Student: The target is a TIGR02450 family Trp-rich protein from Gammaproteobacteria.

Target sequence: MNNISPKKLLNSKWTAVAPVNKEKHFMVTEIEFDEEGVVILCSIEAVISKRSAPIDWHDLQDDTRWVHGWK

Starting nanobody sequence: QWQLVESGGGLVQAGGSLRLSCTASGFEVLSYNSGWYRQTAGNEREWVAFILRRGNILYADSVKGRFTISRDNAKNTVYLQMNSLKPEDTAVYYCATLDFGGVFTFSWGQGTPVTVSS

Predicted complex (target, then binder):
Amino acid sequence: MNNISPKKLLNSKWTAVAPVNKEKHFMVTEIEFDEEGVVILCSIEAVISKRSAPIDWHDLQDDTRWVHGWK
Amino acid sequence: QWQLVESGGGLVQAGGSLRLSCTASGFEVLSYNSGWYRQTAGNEREWVAFILRRGNILYADSVKGRFTISRDNAKNTVYLQMNSLKPEDTAVYYCATLDFGGVFTFSWGQGTPVTVSS
């Protein structure tokens, strides 16, 4: 399981373990918190295509799908 | 085989409403993150609304309070209710379904054009 804290999500770099459509490297480009410090928006962007999508940031903890950093 | 079919686009006056539909076949939309993108000429597709697998709903700032995403699991369909439409909402709207990691599109539909006249 990847160890990532919510306060370090913005600009974090990720590598998809099983890339599709040549989209291997990603960056978290947007994050928003509520008044209690809970993440209410996390967007990830594929570097090669610039395609972005909102995600559940807890999915980045799954090390069968994600490696922290650009590998 | 996995398919998405969009419908419901058209021409509407500013301030009007449209409801887009996206029906999936070959998979269940509730198992994946699903949402809508839009694209204007010469620009990249941008996401506007998503419903995540776990049920969390997200909107781009430009549509918050005007658009509502929903899904009907029995009909395997995702809807986008667009109210208070502005000329800036003119675009081709695409339905997308992504794996639960949110990074991989199984299918794009053909797109449904929406034109909002002033």

Tutor: Every structure and binding effect discussed here is computed, not measured.

Student: What do F100G and G102P do in the binder's CDR3? Phe100 grazes the target's Arg65, and Gly102 its Ala53 and Ile55.

Tutor: They are predicted to impair binding, so the start remains the working design. Gly100 only brushes target Asp59, Pro102 rests on target Arg65, and binder Arg54 loses its salt bridge to Asp59. Shifting where the loop bends easily may be the cost.

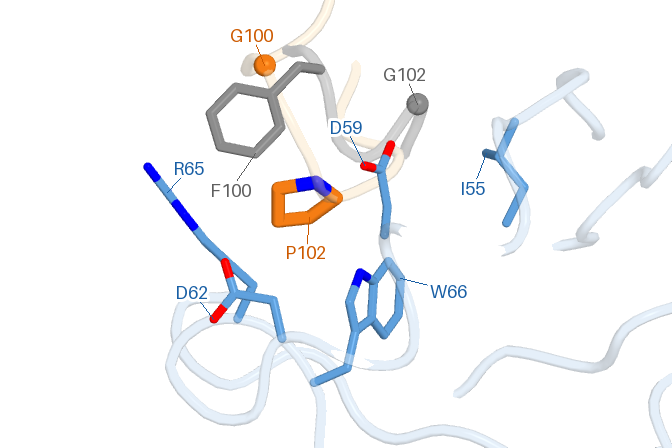
F100G and G102P (old side chains gray, new orange) with target Asp59, Arg65 and Trp66 (blue). In every panel, a dashed line is a polar contact in that particular model; the text counts only contacts that most of the models share.

Student: What about L58S in CDR2, with V103P and T105D in CDR3? Leu58 lies against target Leu41 and Pro54. Val103 contacts target Phe26 and Trp66 and makes a backbone hydrogen bond to Arg51, while Thr105 skims target Asn21 and Arg51.

Tutor: This variant is predicted to be beneficial and becomes the working design. Ser58 keeps the Pro54 contact, while Pro103 and Asp105 touch the target only lightly. Binder Lys64 gains a salt bridge to target Glu32, though binder Arg54 loses its own. The mutated residues' contacts don't explain the gain.

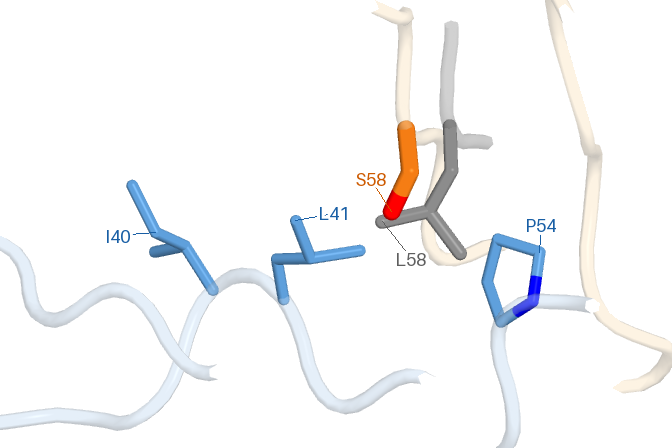
L58S with target Ile40, Leu41 and Pro54.

Student: And L52F in CDR2, with L98R and G101N in CDR3? Leu52 covers target Pro54, Ile55 and Asp56, Leu98 grazes target Arg51 and Ala53, and Gly101's backbone hydrogen-bonds to target Arg65.

Tutor: The set is predicted to be neutral and is not kept. In a shifted pose, Phe52 covers the same stretch, Arg98 has no stable partner, and Asn101 meets target Val20. Gains and losses elsewhere may cancel.

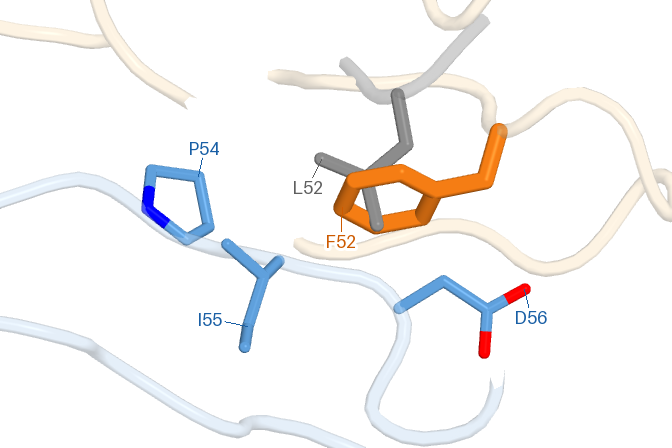
L52F with target Pro54, Ile55 and Asp56.

Student: Suppose L52F and L98R come with G102R and F104L in CDR3? Gly102 skims target Ala18, Val20 and Arg65, and Phe104 makes no lasting contact.

Tutor: That is predicted to improve binding, and all four mutations carry forward. The pose shifts, and Leu104 settles among target Glu23, Phe26, Ala46, Arg51, Ser52 and Ala53, with a backbone hydrogen bond to Arg51. Arg98 bonds to the backbone of target Pro54, Arg102 meets target Val20, and Phe52 keeps its partners. Leucine filling a partly nonpolar pocket is a plausible reason, though no mutation is isolated.

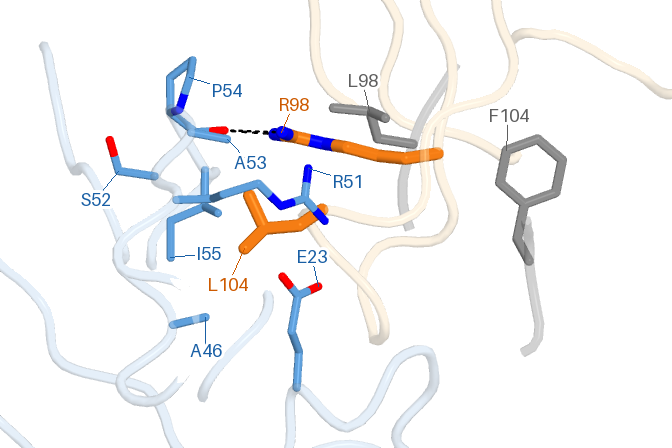
F104L and L98R, with the old binder laid onto the new pose, beside target Glu23, Ala46, Arg51 and Pro54.

Student: How about N33R in CDR1, F50I in CDR2, and R98W and D105I in CDR3? Asn33 hydrogen-bonds to target Asp59, Phe50 and Arg98 engage target Pro54, and Asp105 leans on target Val20.

Tutor: They are predicted to be strongly deleterious and are dropped. No reliable pose emerges, so the new contacts are unknown. Losing the hydrogen bond from binder Arg98 is one possible cost.

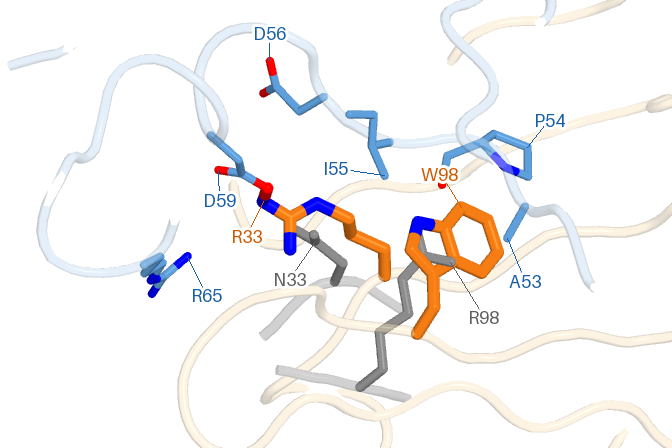
R98W and N33R with target Pro54, Asp56 and Asp59.

Student: What of R54K in CDR2, with F100K and G101I? Binder Arg54 pairs with target Asp56 and hydrogen-bonds to His58. Phe100 now lies against target Asp59, Asp62 and Arg65, its backbone bonded to Trp66, and Gly101 grazes target Ala16, Arg65 and Trp66.

Tutor: Binding is predicted to be greatly impaired, so the working design stands. The pose is too uncertain to read, although a branched isoleucine might restrict a turn that glycine allows.

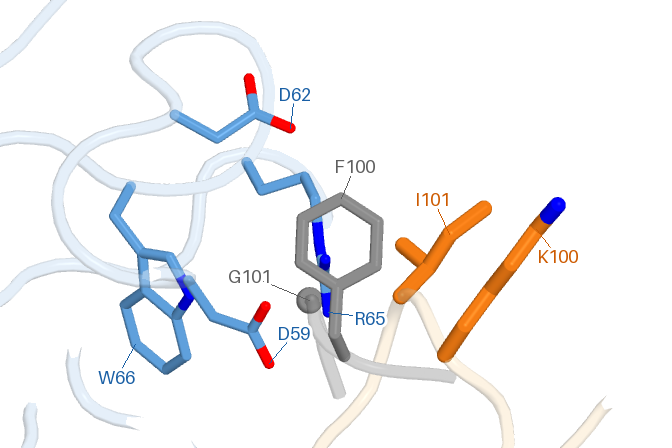
F100K and G101I with target Asp59, Asp62, Arg65 and Trp66.

Student: And F100A, G101N and R102A? The first two start from those same contacts, and Arg102 rests on target Val20.

Tutor: This variant is predicted to be deleterious and is set aside. Ala100 only brushes target Asp59 and Trp66, Asn101 meets target Arg65, and Ala102 still reaches Val20. Binder Asp99 loses its salt bridge to Arg65, which may contribute along with the thinner packing.

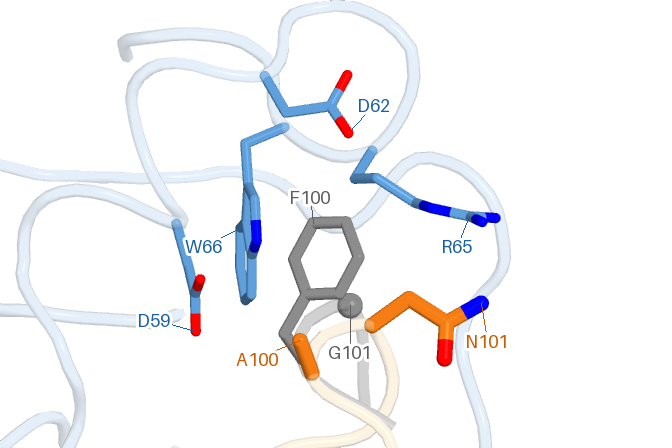
F100A and G101N with target Asp59, Arg65 and Trp66.

Student: What if F100A is paired with N33D? Both old residues touch target Asp59, Asn33 through a hydrogen bond.

Tutor: The pair is predicted to improve binding and joins the working design. Ala100 contacts Asp59, and binder Arg53 gains a salt bridge to target Asp62, though it also nears the positive target Arg65. Asp33 sits beside the like-charged Asp59, so the contacts explain this only partly. The new bridge may help, and the ring at position 100 appears dispensable in this setting.

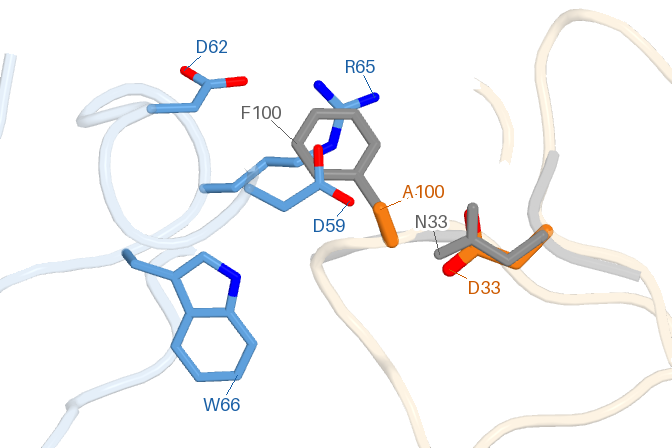
F100A and N33D with target Asp59, Asp62 and Arg65.

Student: How do N56E and S58R in CDR2 fare with L104D? Asn56 hydrogen-bonds to target Asp56, Ser58 to the backbone of target Ile40, and Leu104 fills its pocket.

Tutor: They are predicted to impair binding severely, and none is kept. Arg58 retains the backbone bond, but Glu56 faces target Asp56 and Asp104 faces target Glu23. Repulsion at both sites, plus the cost of burying a charge, is the likely trouble.

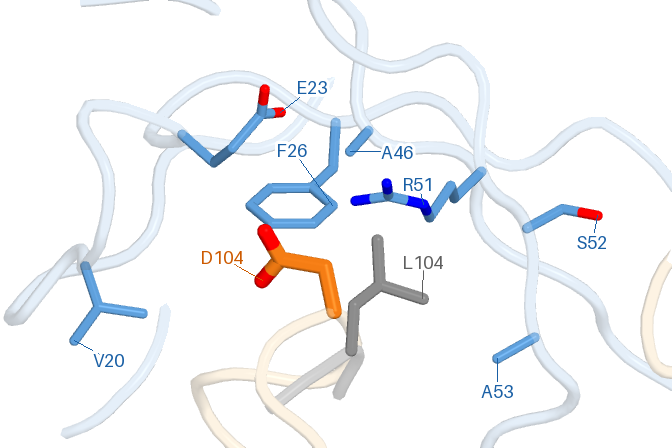
L104D with target Glu23, Phe26 and Ala46.

Student: What about D33F, S58A, L104V and D105I? Asp33 is near target Asp59, Ser58 bonds to target Ile40, Leu104 is in the pocket, and Asp105 touches target Val20.

Tutor: A strongly deleterious effect is predicted, leaving the working design unchanged. There is no trustworthy pose to inspect. Alanine lacks serine's hydroxyl and valine is shorter than leucine, so two anchors may weaken together.

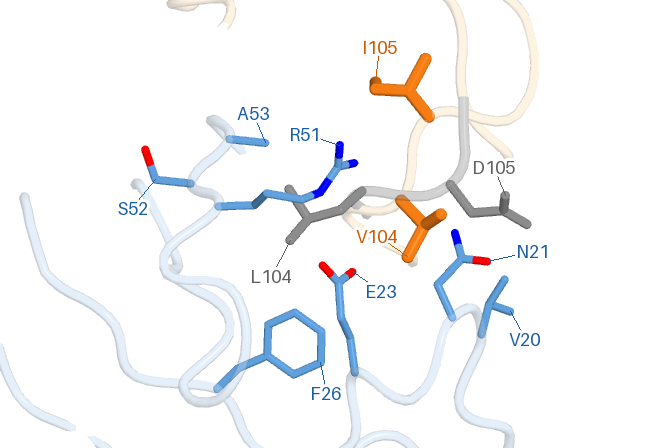
L104V and D105I with target Val20, Glu23 and Phe26.

Student: And S58W, L104R and D105E, starting from those same contacts with the target's Ile40, pocket and Val20?

Tutor: These are also predicted to be strongly deleterious and are discarded. Trp58 spreads over target Ile40, Leu41, Cys42 and Pro54, while binder Trp47 and Phe50 lose their hold there. Arg104 pairs with target Glu23 but approaches target Arg51, and Glu105 hydrogen-bonds to target Asn21. Displaced packing and charge repulsion probably outweigh the additions.

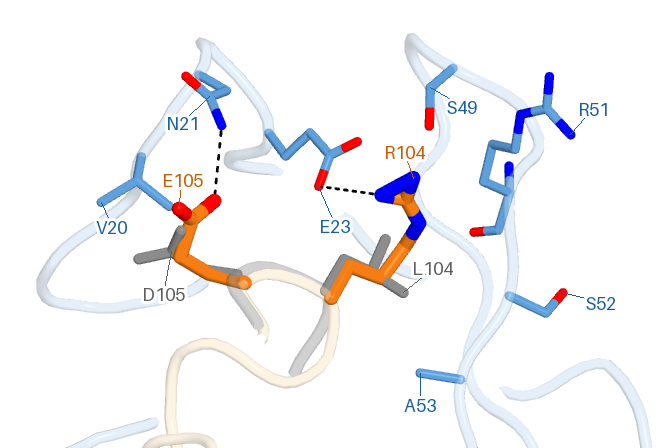
L104R and D105E with target Asn21, Glu23 and Arg51.

Student: What happens with R53S in CDR2 and L104D? Arg53 forms salt bridges with target Asp59 and Asp62, and Leu104 occupies the pocket.

Tutor: Binding is predicted to suffer greatly, so neither carries forward. Ser53 has no steady partner, and Asp104 loses the pocket contacts while lying near target Glu23. Both the missing bridges and the misplaced acid could matter.

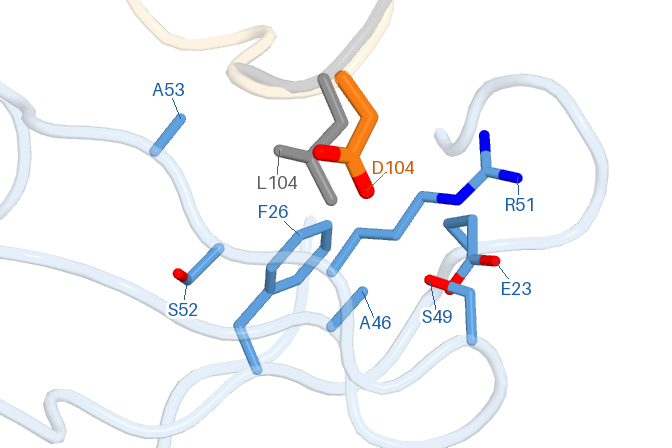
L104D with target Glu23, Phe26, Arg51 and Ala53.

Student: How about N56S and S58I in CDR2, with D99W and R102Q in CDR3? In that order, the old residues engage target Asp56, Ile40, Arg65 and Val20.

Tutor: The variant is predicted to impair binding and is not adopted. Ser56 only grazes Asp56, Ile58 lies on target Pro54, Trp99 finds no lasting contact, and Gln102 keeps Val20. Losing hydrogen bonds and salt bridges, including that of binder Asp99, is the likely cause.

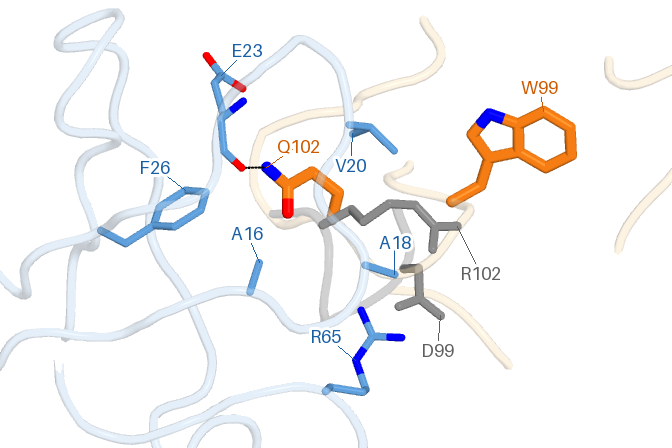
R102Q and D99W with target Val20 and Arg65.

Student: What do F50Y, F52H and N56R do in CDR2? Both phenylalanines rest on target Pro54, and Phe52 and Asn56 touch target Asp56.

Tutor: They are predicted to be highly deleterious, and the working design stays. Tyr50 keeps Pro54, His52 leaves it and bonds to the Asp56 backbone, and Arg56 forms a salt bridge with Asp56. Binder Ser58 loses its bond to target Ile40. The new polar contacts presumably fail to repay those losses.

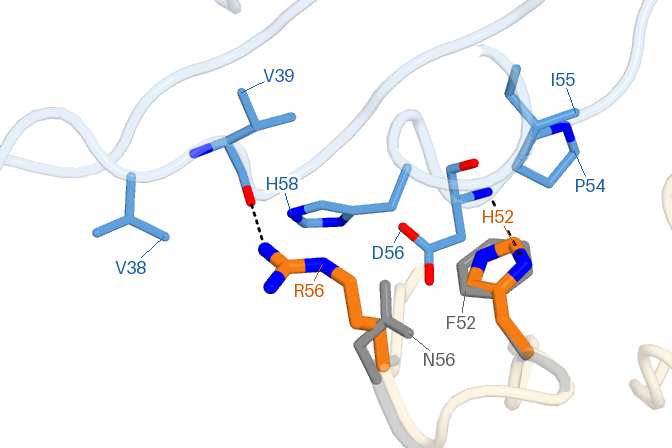
F52H and N56R with target Val39, Pro54 and Asp56.

Student: And L30S in CDR1 with G101A? Leu30 has no regular target contact, and Gly101 skims target Ala16, Arg65 and Trp66.

Tutor: The predicted effect is neutral, and they are not retained. Ser30 stays unengaged, while Ala101 settles against Arg65. That contact may offset the salt bridges lost from binder Asp99 to Arg65 and from binder Arg53 to target Asp62.

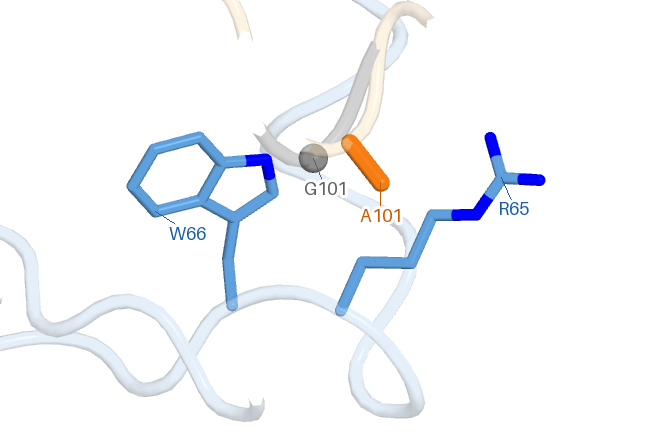
G101A with target Arg65 and Trp66.

Student: What about F50M, S58R, P103N and L104F? Phe50 touches target Pro54, Ser58 bonds to target Ile40, and Pro103 now sits against target Phe26, Ile44 and Trp66, beside Leu104's pocket.

Tutor: Together they are predicted to impair binding sharply and are dropped. Met50 and Arg58 keep those partners, but Asn103 makes only glancing contacts. Phe104 occupies the pocket without the backbone bond to target Arg51. A polar residue followed by a bulkier one probably fits this nonpolar surface less well.

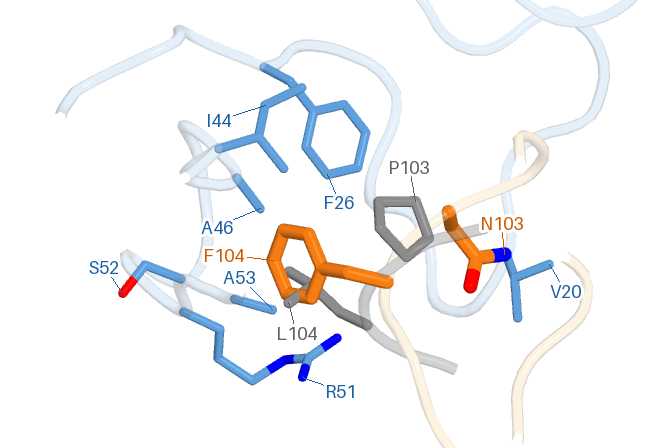
L104F and P103N with target Phe26, Ile44 and Arg51.

Student: How do R53Y, R98Y and L104W fare? Arg53 pairs with target Asp59 and Asp62, Arg98 bonds to the backbone of target Pro54, and Leu104 holds the pocket.

Tutor: They are predicted to be deleterious and are not kept. Tyr53 hydrogen-bonds to target Asp59 and Arg65, Tyr98 merely brushes Pro54, and Trp104 enters the pocket without the backbone bond. Binder Pro103 loses target Phe26, suggesting that the large ring disturbs its neighbor.

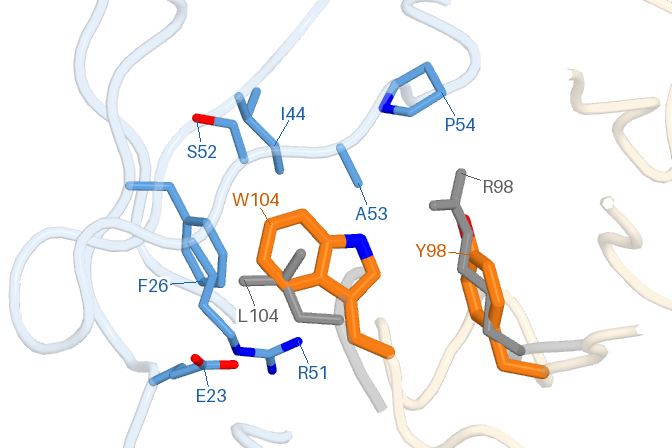
L104W and R98Y with target Phe26, Arg51 and Pro54.

Student: Which design comes out best overall?

Tutor: The one carrying N33D, L52F, L58S, L98R, F100A, G102R, V103P, F104L and T105D. It is predicted to bind far better than the start, with a confidently modelled interface.

Its sequence is: QWQLVESGGGLVQAGGSLRLSCTASGFEVLSYDSGWYRQTAGNEREWVAFIFRRGNISYADSVKGRFTISRDNAKNTVYLQMNSLKPEDTAVYYCATRDAGRPLDFSWGQGTPVTVSS

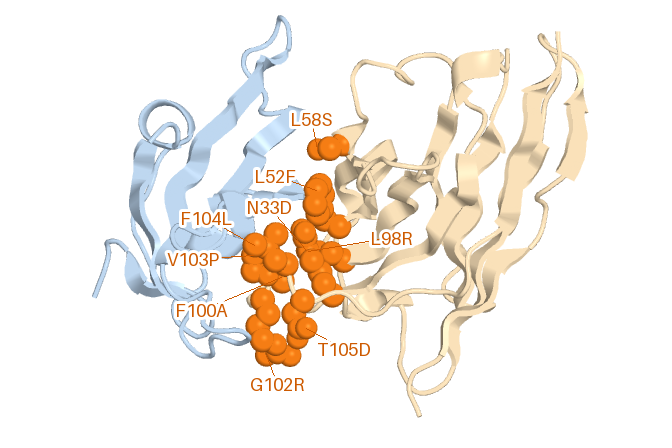
The final complex, with the target pale blue, the binder pale orange and side chains that differ from the start as orange spheres.

Student: So what does this target want from a binder?

Tutor: The mutations come in groups, so individual preferences are inferences. In CDR3, the predictions favor a medium-sized nonpolar leucine at 104, in the pocket by target Phe26 and Ala46, with Pro103 alongside. They favor the aromatic Trp47, Phe50 and Phe52 around target Pro54, with Arg98 and a small, polar Ser58 bonding to the target's backbone.

Around that core, they favor the binder's positive Arg53 and Arg54 and neutral Asn56 facing the target's acidic Asp56, Asp59 and Asp62. Binder Asp99 pairs with target Arg65, and binder Lys64 with target Glu32.

They disfavor acids at binder positions 56 and 104, bulk at 58, and trading aromatic packing for polar contacts. Every variant that replaces Leu104, whether with a charged, smaller or aromatic residue, is predicted to impair binding.